Engineer: The target is a eukaryotic 4a-hydroxytetrahydrobiopterin dehydratase: CGRDTPLLPADVVAARLPFLPDWALSDDGKAISRSFVAKNWGAAMAFINAASEVCEDEGHHPDLHLTNWRDVRVVLSTHAVGGLTLPDLVLAAKLDTVEVE

The starting antibody Fv, numbered sequentially along each chain, is: VH: EVQLVESGGGLIQPGGSLRLSCSASEFTLRDGAVTWVRQAPGKGLEWVSIIFPRGKTSYADSVKGRFSISRDDSRNTLYLQMNSLRAEDTAVYYCARHTFSESDGDGGTLEVIWGQGTMVTVSS VL: QSALTQPPSASGSPGQSVTISCTGTRSDIGSYNAVSWYQQHPGKAPKLIISETSKRASGVPARFSGSKSGNRASLTVSGLQTEDEADYYCSSNKDGEPQFVFGTGTKVTVL

Backbone model:
Amino acid sequence: CGRDTPLLPADVVAARLPFLPDWALSDDGKAISRSFVAKNWGAAMAFINAASEVCEDEGHHPDLHLTNWRDVRVVLSTHAVGGLTLPDLVLAAKLDTVEVE
Amino acid sequence: EVQLVESGGGLIQPGGSLRLSCSASEFTLRDGAVTWVRQAPGKGLEWVSIIFPRGKTSYADSVKGRFSISRDDSRNTLYLQMNSLRAEDTAVYYCARHTFSESDGDGGTLEVIWGQGTMVTVSS
Amino acid sequence: QSALTQPPSASGSPGQSVTISCTGTRSDIGSYNAVSWYQQHPGKAPKLIISETSKRASGVPARFSGSKSGNRASLTVSGLQTEDEADYYCSSNKDGEPQFVFGTGTKVTVL
């Protein structure tokens, strides 16, 4: 995803968000995030490693945060264009299929 | 073939319970949102319930507390448990699965696969 | 949960255009929520024809188009053909929530 990828209009975002109920839109509308508490460190790392494969296959990468040994937060945006793009929403949907224990 | 097949419909008395099933062939239910939609005879479509890939659920107000949607990923099957049935629950019940296709290369177009429906009749 | 309002029927001759309205509220169509349109022939399951308010589903002819303004969405079928005779339903969600609603349905007759 690069500088030439268009920003999503608000109505396209609104069309897709009902299908991404675990993802929250940021107050400024420029990112979506999903947070969860894994069962333990191993479960958190298992999710991160599985998610890494999905992200590599898509060629699009989130900010991944592992804190407090099992708190996982995933943030998707396209920094090159300063907001949300379709690759962000596509990746969010694909990450929703990754198992979390 | 790519399809959804509903089953478990039938005749039941008011106050009774019934469980509907919806089996998927040649695609994974968990990869998209899956819904139950019903249609009373001669009437329009009414959304009933949805389950998302991660298991979050939502229900129409008319069925909250009486119906429960669930998905068994190992059997690739969607269920609708219907309790405290009423005459107004009489309808053909469809399952439908929503995904975004990647065919146009920009995040895709919504695709919806529908089953054939199963008839539930609630009558004395 | 109120259904979205559609006219009960609409009709046209082959080659003409028919427009079906779908009226909701500020909390469904009037927000930025997308509108879908479904076609249903007698005895068949519904088929998605428009999603994201104006985007045609795969394989749907260009004569089908959708739009919205305010609390109202519209489906237009131009160049009406015999096979377009069917029931049509709009659908949307409330306030971006995963609660969905269908319209009351419109029977389109080709004269």

Analyst: All structures and binding effects here are computational predictions, with no experimental measurement behind them.

Engineer: What happens with VH Phe52Ser and VL Phe100Tyr together?

Analyst: VH Phe52 rests against target Pro18, Phe19 and Pro21, and VL Phe100 also meets Pro18. The mutant is disfavored by the calculation, so the starting design remains the parent. No reliable binding arrangement emerges. A small polar serine probably covers that nonpolar patch poorly, though the swaps cannot be judged separately.

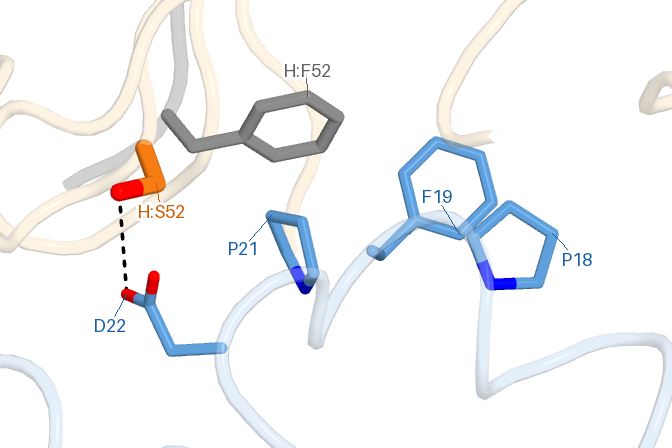
VH Phe52Ser is shown near target Pro18, Phe19 and Pro21, with the old side chain gray, the new one orange and target residues blue. Only one of the repeated predictions is pictured each time, with dashes for its possible hydrogen bonds; the text counts only contacts that most of the models share.

Engineer: How about VH Arg54Glu with VL Tyr32Leu?

Analyst: VH Arg54 forms a salt bridge with target Asp22 and lies against Asp96 and the similarly charged Arg34. VL Tyr32 grazes target Asp11 and Ala14. Predicted binding is weaker, and the parent stays. The mutant cannot be placed with confidence. Glutamate might be repelled by the aspartates, but the leucine could also contribute.

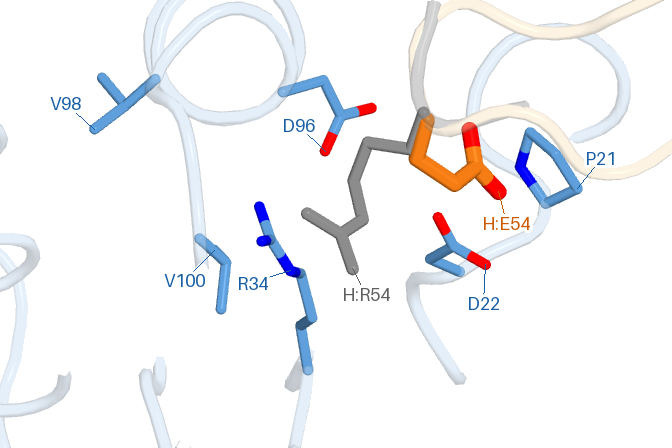
VH Arg54Glu is overlaid on the parent's pose, near target Asp22, Arg34 and Asp96.

Engineer: What does VH Glu102Ser do alone?

Analyst: The glutamate pairs with target Lys94 while sitting near the negative Glu58. The swap is predicted to be harmless, but brings no gain and is not kept. Serine only brushes Lys94. Losing an attraction and a repulsion together may roughly cancel out.

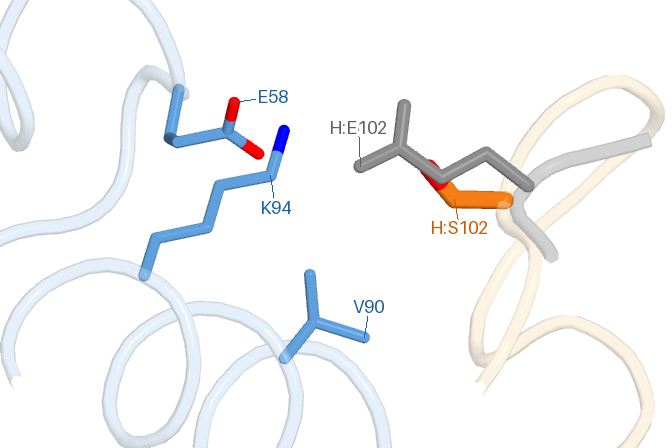
VH Glu102Ser appears beside target Glu58, Val90 and Lys94.

Engineer: And VH Lys56Tyr with VH Gly107Ser?

Analyst: VH Lys56 touches target Pro21, and the backbone of VH Gly107 hydrogen-bonds to target Arg16. Predicted binding is about the same, so the parent stands. The antibody adopts a different pose, with tyrosine against target Leu25 and Gly29 and serine just reaching Arg16. The new packing may offset what is lost.

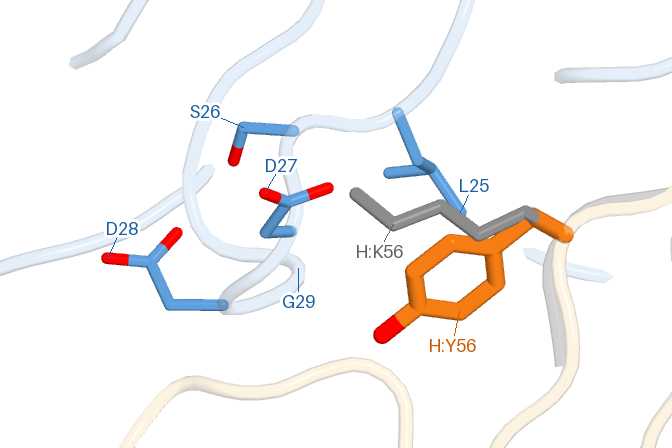
VH Lys56Tyr is shown near target Leu25 through Gly29, with the parent overlaid on the new pose.

Engineer: What about VH Asp106Tyr plus VL Asn33Asp?

Analyst: Neither original residue holds a lasting contact with the target. The pair is computed to be neutral and is left behind. Tyrosine skims target Leu86 and the aspartate stays unengaged, so there is probably too little interaction to matter.

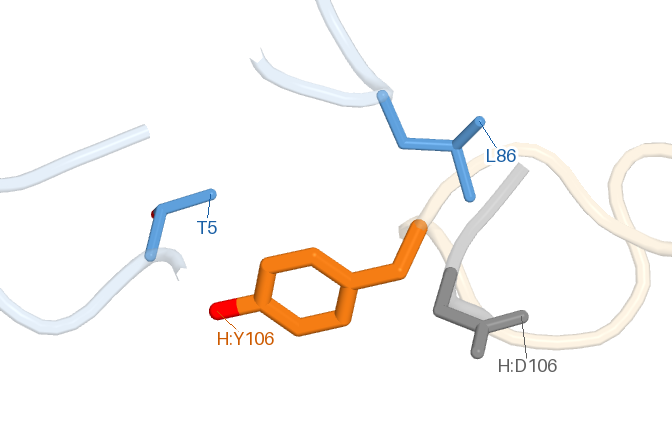
VH Asp106Tyr is drawn with target Thr5 and Leu86.

Engineer: How does VL Asn93Met fare?

Analyst: This asparagine in CDR-L3 sits against target Pro18. The swap is favored by the calculation, and the mutant becomes the parent. Methionine keeps that contact, and its flexible nonpolar chain plausibly suits the proline ring better than an amide does. Other contacts shift too: VL Phe100 leaves Pro18, VL Tyr32 settles against target Asp11, and VH Arg54 trades its salt bridge for contact with target Val100 and a hydrogen bond to the target Val98 backbone.

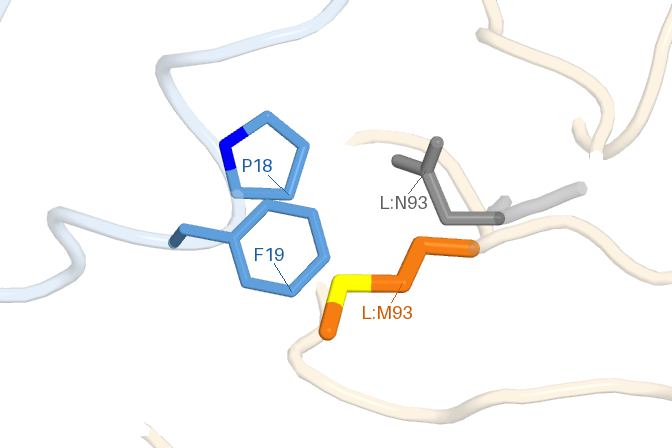
VL Asn93Met is shown beside target Pro18 and Phe19.

Engineer: On that parent, what does VH Arg30Ser do?

Analyst: The arginine, in CDR-H1, hydrogen-bonds to the backbone of target Thr97 and forms a salt bridge with Glu99. Replacing it is predicted to be harmful, so it stays. Serine makes only glancing contact with Thr97, apparently lacking the reach and charge to hold this part of the target.

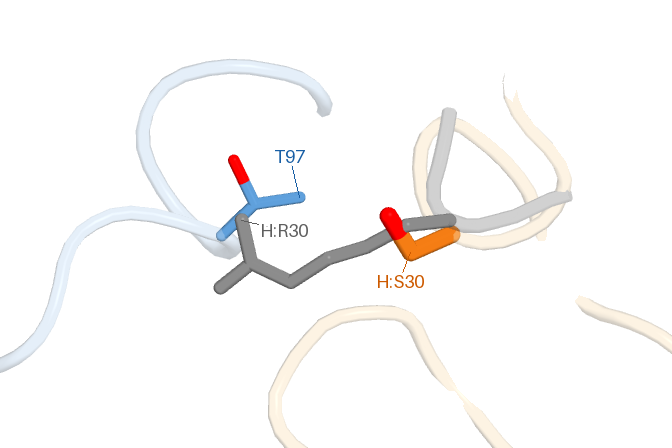
VH Arg30Ser appears near target Thr97, with the parent superimposed on the new pose.

Engineer: Suppose VH Arg30Ser comes with VH Glu102Ala?

Analyst: VH Arg30 holds target Thr97 and Glu99 as before, while VH Glu102 pairs with target Lys94 near Glu58. The combination is computed to be unfavorable and is dropped. Serine again hardly reaches Thr97, and alanine has no stable partner. Since the arginine swap is disfavored alone, it could account for this result without any cost from alanine.

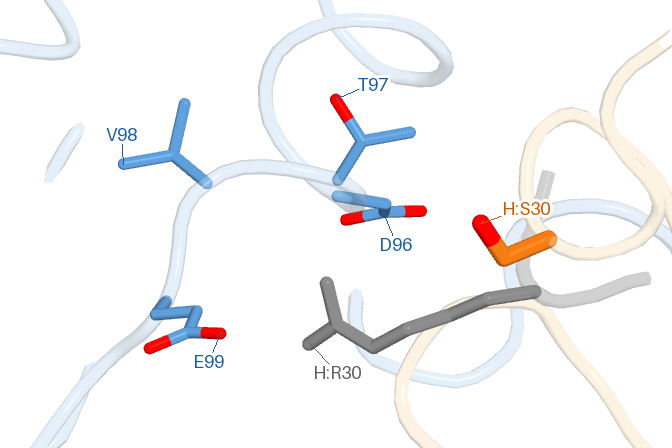
VH Arg30Ser is drawn with target Asp96, Thr97, Val98 and Glu99.

Engineer: What comes of VL Phe100Trp?

Analyst: In this parent, the phenylalanine lies against target Phe19. The calculation disfavors the swap, and the parent is retained. Tryptophan sits against target Pro18 instead, and VL Glu52 loses its contact with target Ala15. The larger ring may fit awkwardly and disturb neighboring packing.

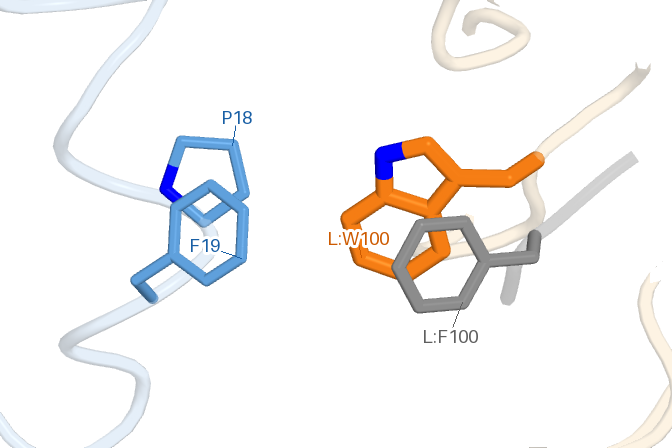
VL Phe100Trp is shown next to target Pro18 and Phe19.

Engineer: How about VH Arg54Asn with VL Tyr32His?

Analyst: VH Arg54 touches target Asp22, Asp96 and Val100, bonds to the Val98 backbone and lies near Arg34. VL Tyr32 covers target Ala10, Asp11 and Ala14. This mutant has weaker predicted binding and is set aside. Asparagine hydrogen-bonds to Asp22 and still meets Asp96, while histidine only skims Ala14 and Ala15. VL Glu52 also loses target Ala15. Reduced packing at either site could be responsible.

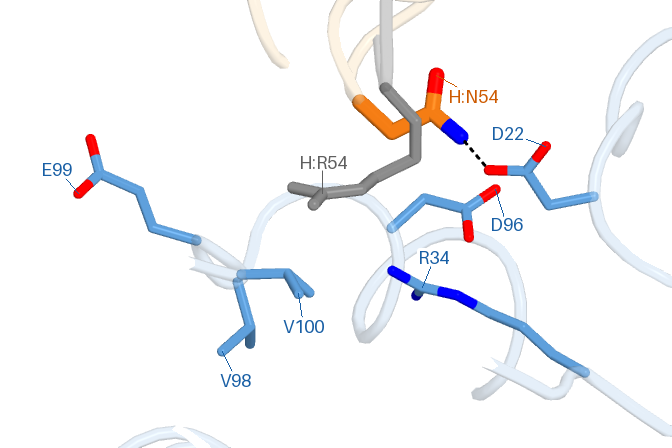
VH Arg54Asn appears among target Asp22, Arg34, Asp96, Val98 and Val100.

Engineer: What is the effect of VL Glu52Val?

Analyst: This CDR-L2 glutamate rests on target Ala15 and makes a salt bridge with Arg16. Predicted binding is far weaker, so the glutamate is kept. There is no dependable pose to inspect, but the swap comes alone, and valine cannot balance arginine's charge. That suggests the salt bridge is an important anchor.

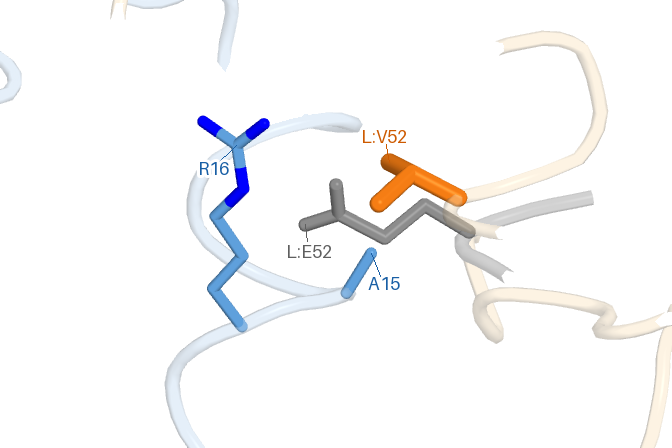
VL Glu52Val is shown with target Ala15 and Arg16.

Engineer: And VH Phe52Val together with VH Leu110Arg?

Analyst: VH Phe52 spans target Phe19 and Pro21, whereas VH Leu110 has no persistent contact. The pair is predicted to be harmful and is not adopted. Valine keeps Pro21 but loses Phe19, which the new arginine now touches. Arginine may be a poor substitute for aromatic packing, or may carry a cost of its own.

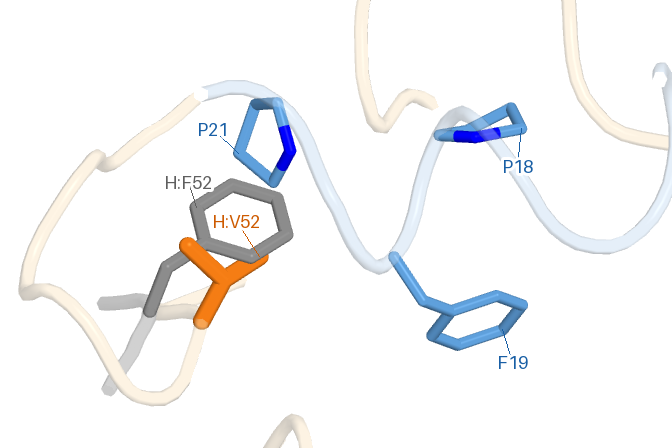
VH Phe52Val is drawn beside target Pro18, Phe19 and Pro21.

Engineer: What happens with VL Tyr32Gly?

Analyst: The tyrosine lies along the target helix at Ala10, Asp11 and Ala14. Predicted binding is essentially unchanged, and the parent keeps its tyrosine. Glycine makes no lasting contact, while VH Phe100 moves from target Phe19 to Leu20 and VH Glu102 picks up target Leu86. Either the ring contributes little or such adjustments compensate. This hints that VH position 54 matters more in the earlier pairings, though glycine need not behave like leucine or histidine.

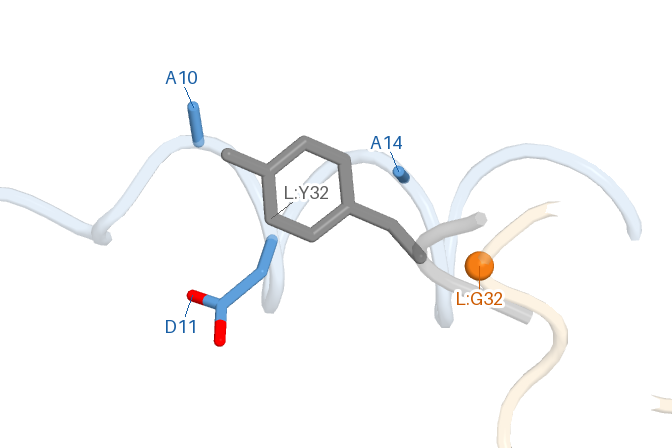
VL Tyr32Gly appears with target Ala10, Asp11 and Ala14.

Engineer: What about VH Phe52Gly with VH Phe100Leu?

Analyst: Both rings contact target Phe19, with VH Phe52 also on target Pro21 and VH Phe100 on target Arg16. The mutant is computed to be strongly unfavorable, leaving the parent in place. Its position on the target is uncertain. Removing both rings probably strips much of the cover from Phe19, but their separate shares are unknown.

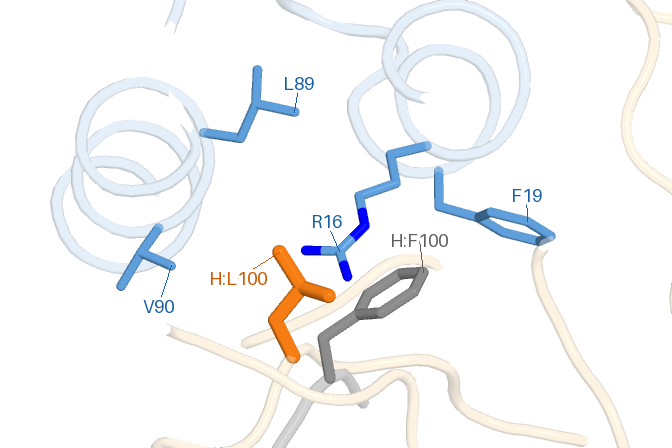
VH Phe100Leu is shown among target Arg16, Phe19, Leu89 and Val90.

Engineer: How do VL Ser31Gly and VL Asn33Gly fare together?

Analyst: Neither of these CDR-L1 residues steadily touches the target. The pair is predicted to be helpful, and this mutant is the new parent. The glycines make no steady contact either, although VH Arg54 regains its salt bridge with target Asp22 and leaves target Val100. The contacts do not clearly explain the gain. Glycine might let the loop take a more comfortable shape.

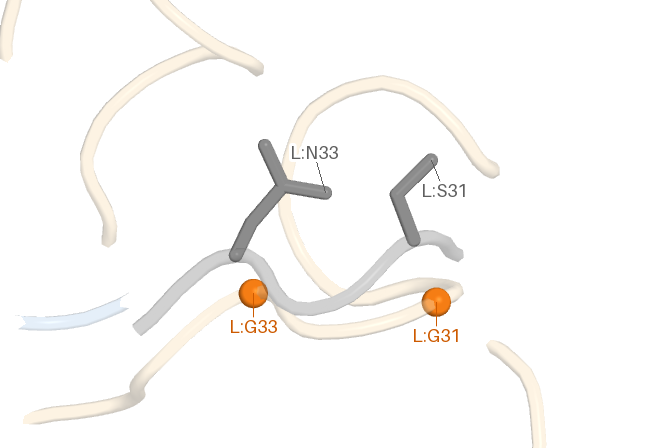
VL Ser31Gly and VL Asn33Gly are shown with no target residue near enough to draw.

Engineer: What does VH Glu102Trp do alongside VL Phe100Tyr?

Analyst: VH Glu102 touches target Val90 and pairs with Lys94 near Glu58, while VL Phe100 meets target Phe19. The calculation disfavors this mutant, so neither swap is taken. Tryptophan keeps Val90 without the salt bridge, and tyrosine only grazes Phe19. VH His98 also loses target Phe19, and VH Arg30 loses its bridge to target Glu99. Since serine is tolerated at VH position 102, tryptophan's bulk seems a likelier problem than the missing charge, though the tyrosine may play a part.

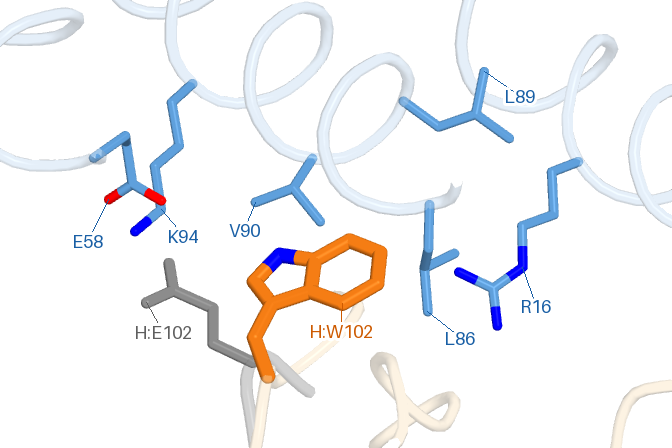
VH Glu102Trp is drawn near target Glu58, Leu86, Val90 and Lys94.

Engineer: And VH Arg54Val alongside VL Phe100Tyr?

Analyst: VH Arg54 bridges to target Asp22 and presses against Arg34 and Asp96, and VL Phe100 lies on target Phe19. Predicted binding is stronger, so both swaps are carried forward. Valine sits against Asp96, neighboring VH Pro53 joins it there, and tyrosine keeps Phe19. Valine may relieve the repulsion from target Arg34. That cannot be the whole story, because the glutamate and asparagine mutants also remove the positive charge and are disfavored. A compact nonpolar shape may matter, but each comes with a different partner swap, so neither change here earns sole credit.

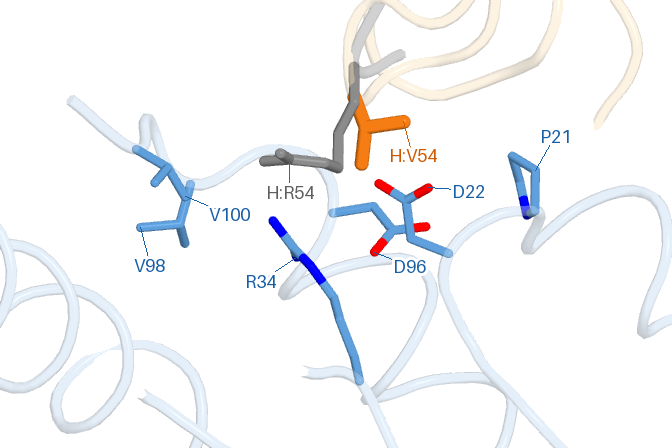
VH Arg54Val appears among target Asp22, Arg34 and Asp96.

Engineer: Which design comes out best overall?

Analyst: It carries VH Arg54Val with VL Ser31Gly, Asn33Gly, Asn93Met and Phe100Tyr. Its predicted binding is far stronger than the starting design's, and its interface is modelled with confidence.

Its sequence is: VH: EVQLVESGGGLIQPGGSLRLSCSASEFTLRDGAVTWVRQAPGKGLEWVSIIFPVGKTSYADSVKGRFSISRDDSRNTLYLQMNSLRAEDTAVYYCARHTFSESDGDGGTLEVIWGQGTMVTVSS VL: QSALTQPPSASGSPGQSVTISCTGTRSDIGGYGAVSWYQQHPGKAPKLIISETSKRASGVPARFSGSKSGNRASLTVSGLQTEDEADYYCSSMKDGEPQYVFGTGTKVTVL

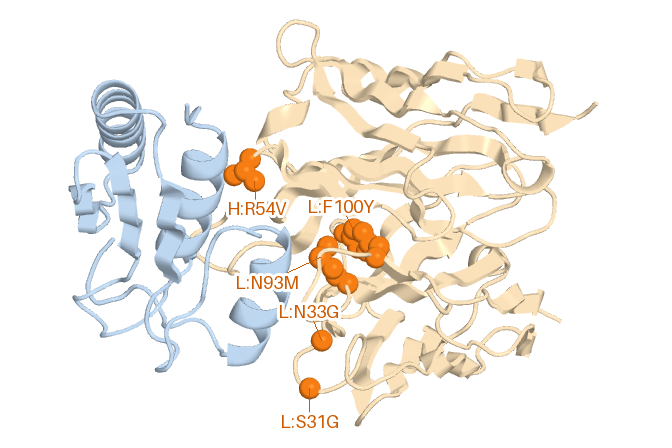
The whole final complex is shown with the target pale blue, the binder pale orange and side chains that differ from the start as orange spheres.

Engineer: So what does this target want from a binder?

Analyst: The predictions favor nonpolar and aromatic cover over target Pro18, Phe19 and Pro21, supplied by VH Phe52, His98 and Phe100 with VL Met93 and Tyr100. They also favor an acidic partner for target Arg16 at VL position 52, accompanied by backbone hydrogen bonds from VH Gly107 and Gly108. VH position 30 suits a long hydrogen-bond donor such as arginine, which holds target Thr97 even though its salt bridge is absent from the final model.

A compact valine at VH position 54 is favored together with VL Tyr100, as are paired glycines at VL positions 31 and 33. The side chains of VL Tyr32 and VH Glu102 look less essential. The predictions argue against removing VL Glu52, shortening VH Arg30 or putting tryptophan at VL position 100. From paired swaps only, they also discourage shrinking the VH phenylalanines around target Phe19, placing glutamate or asparagine at VH position 54, and using tryptophan at VH position 102.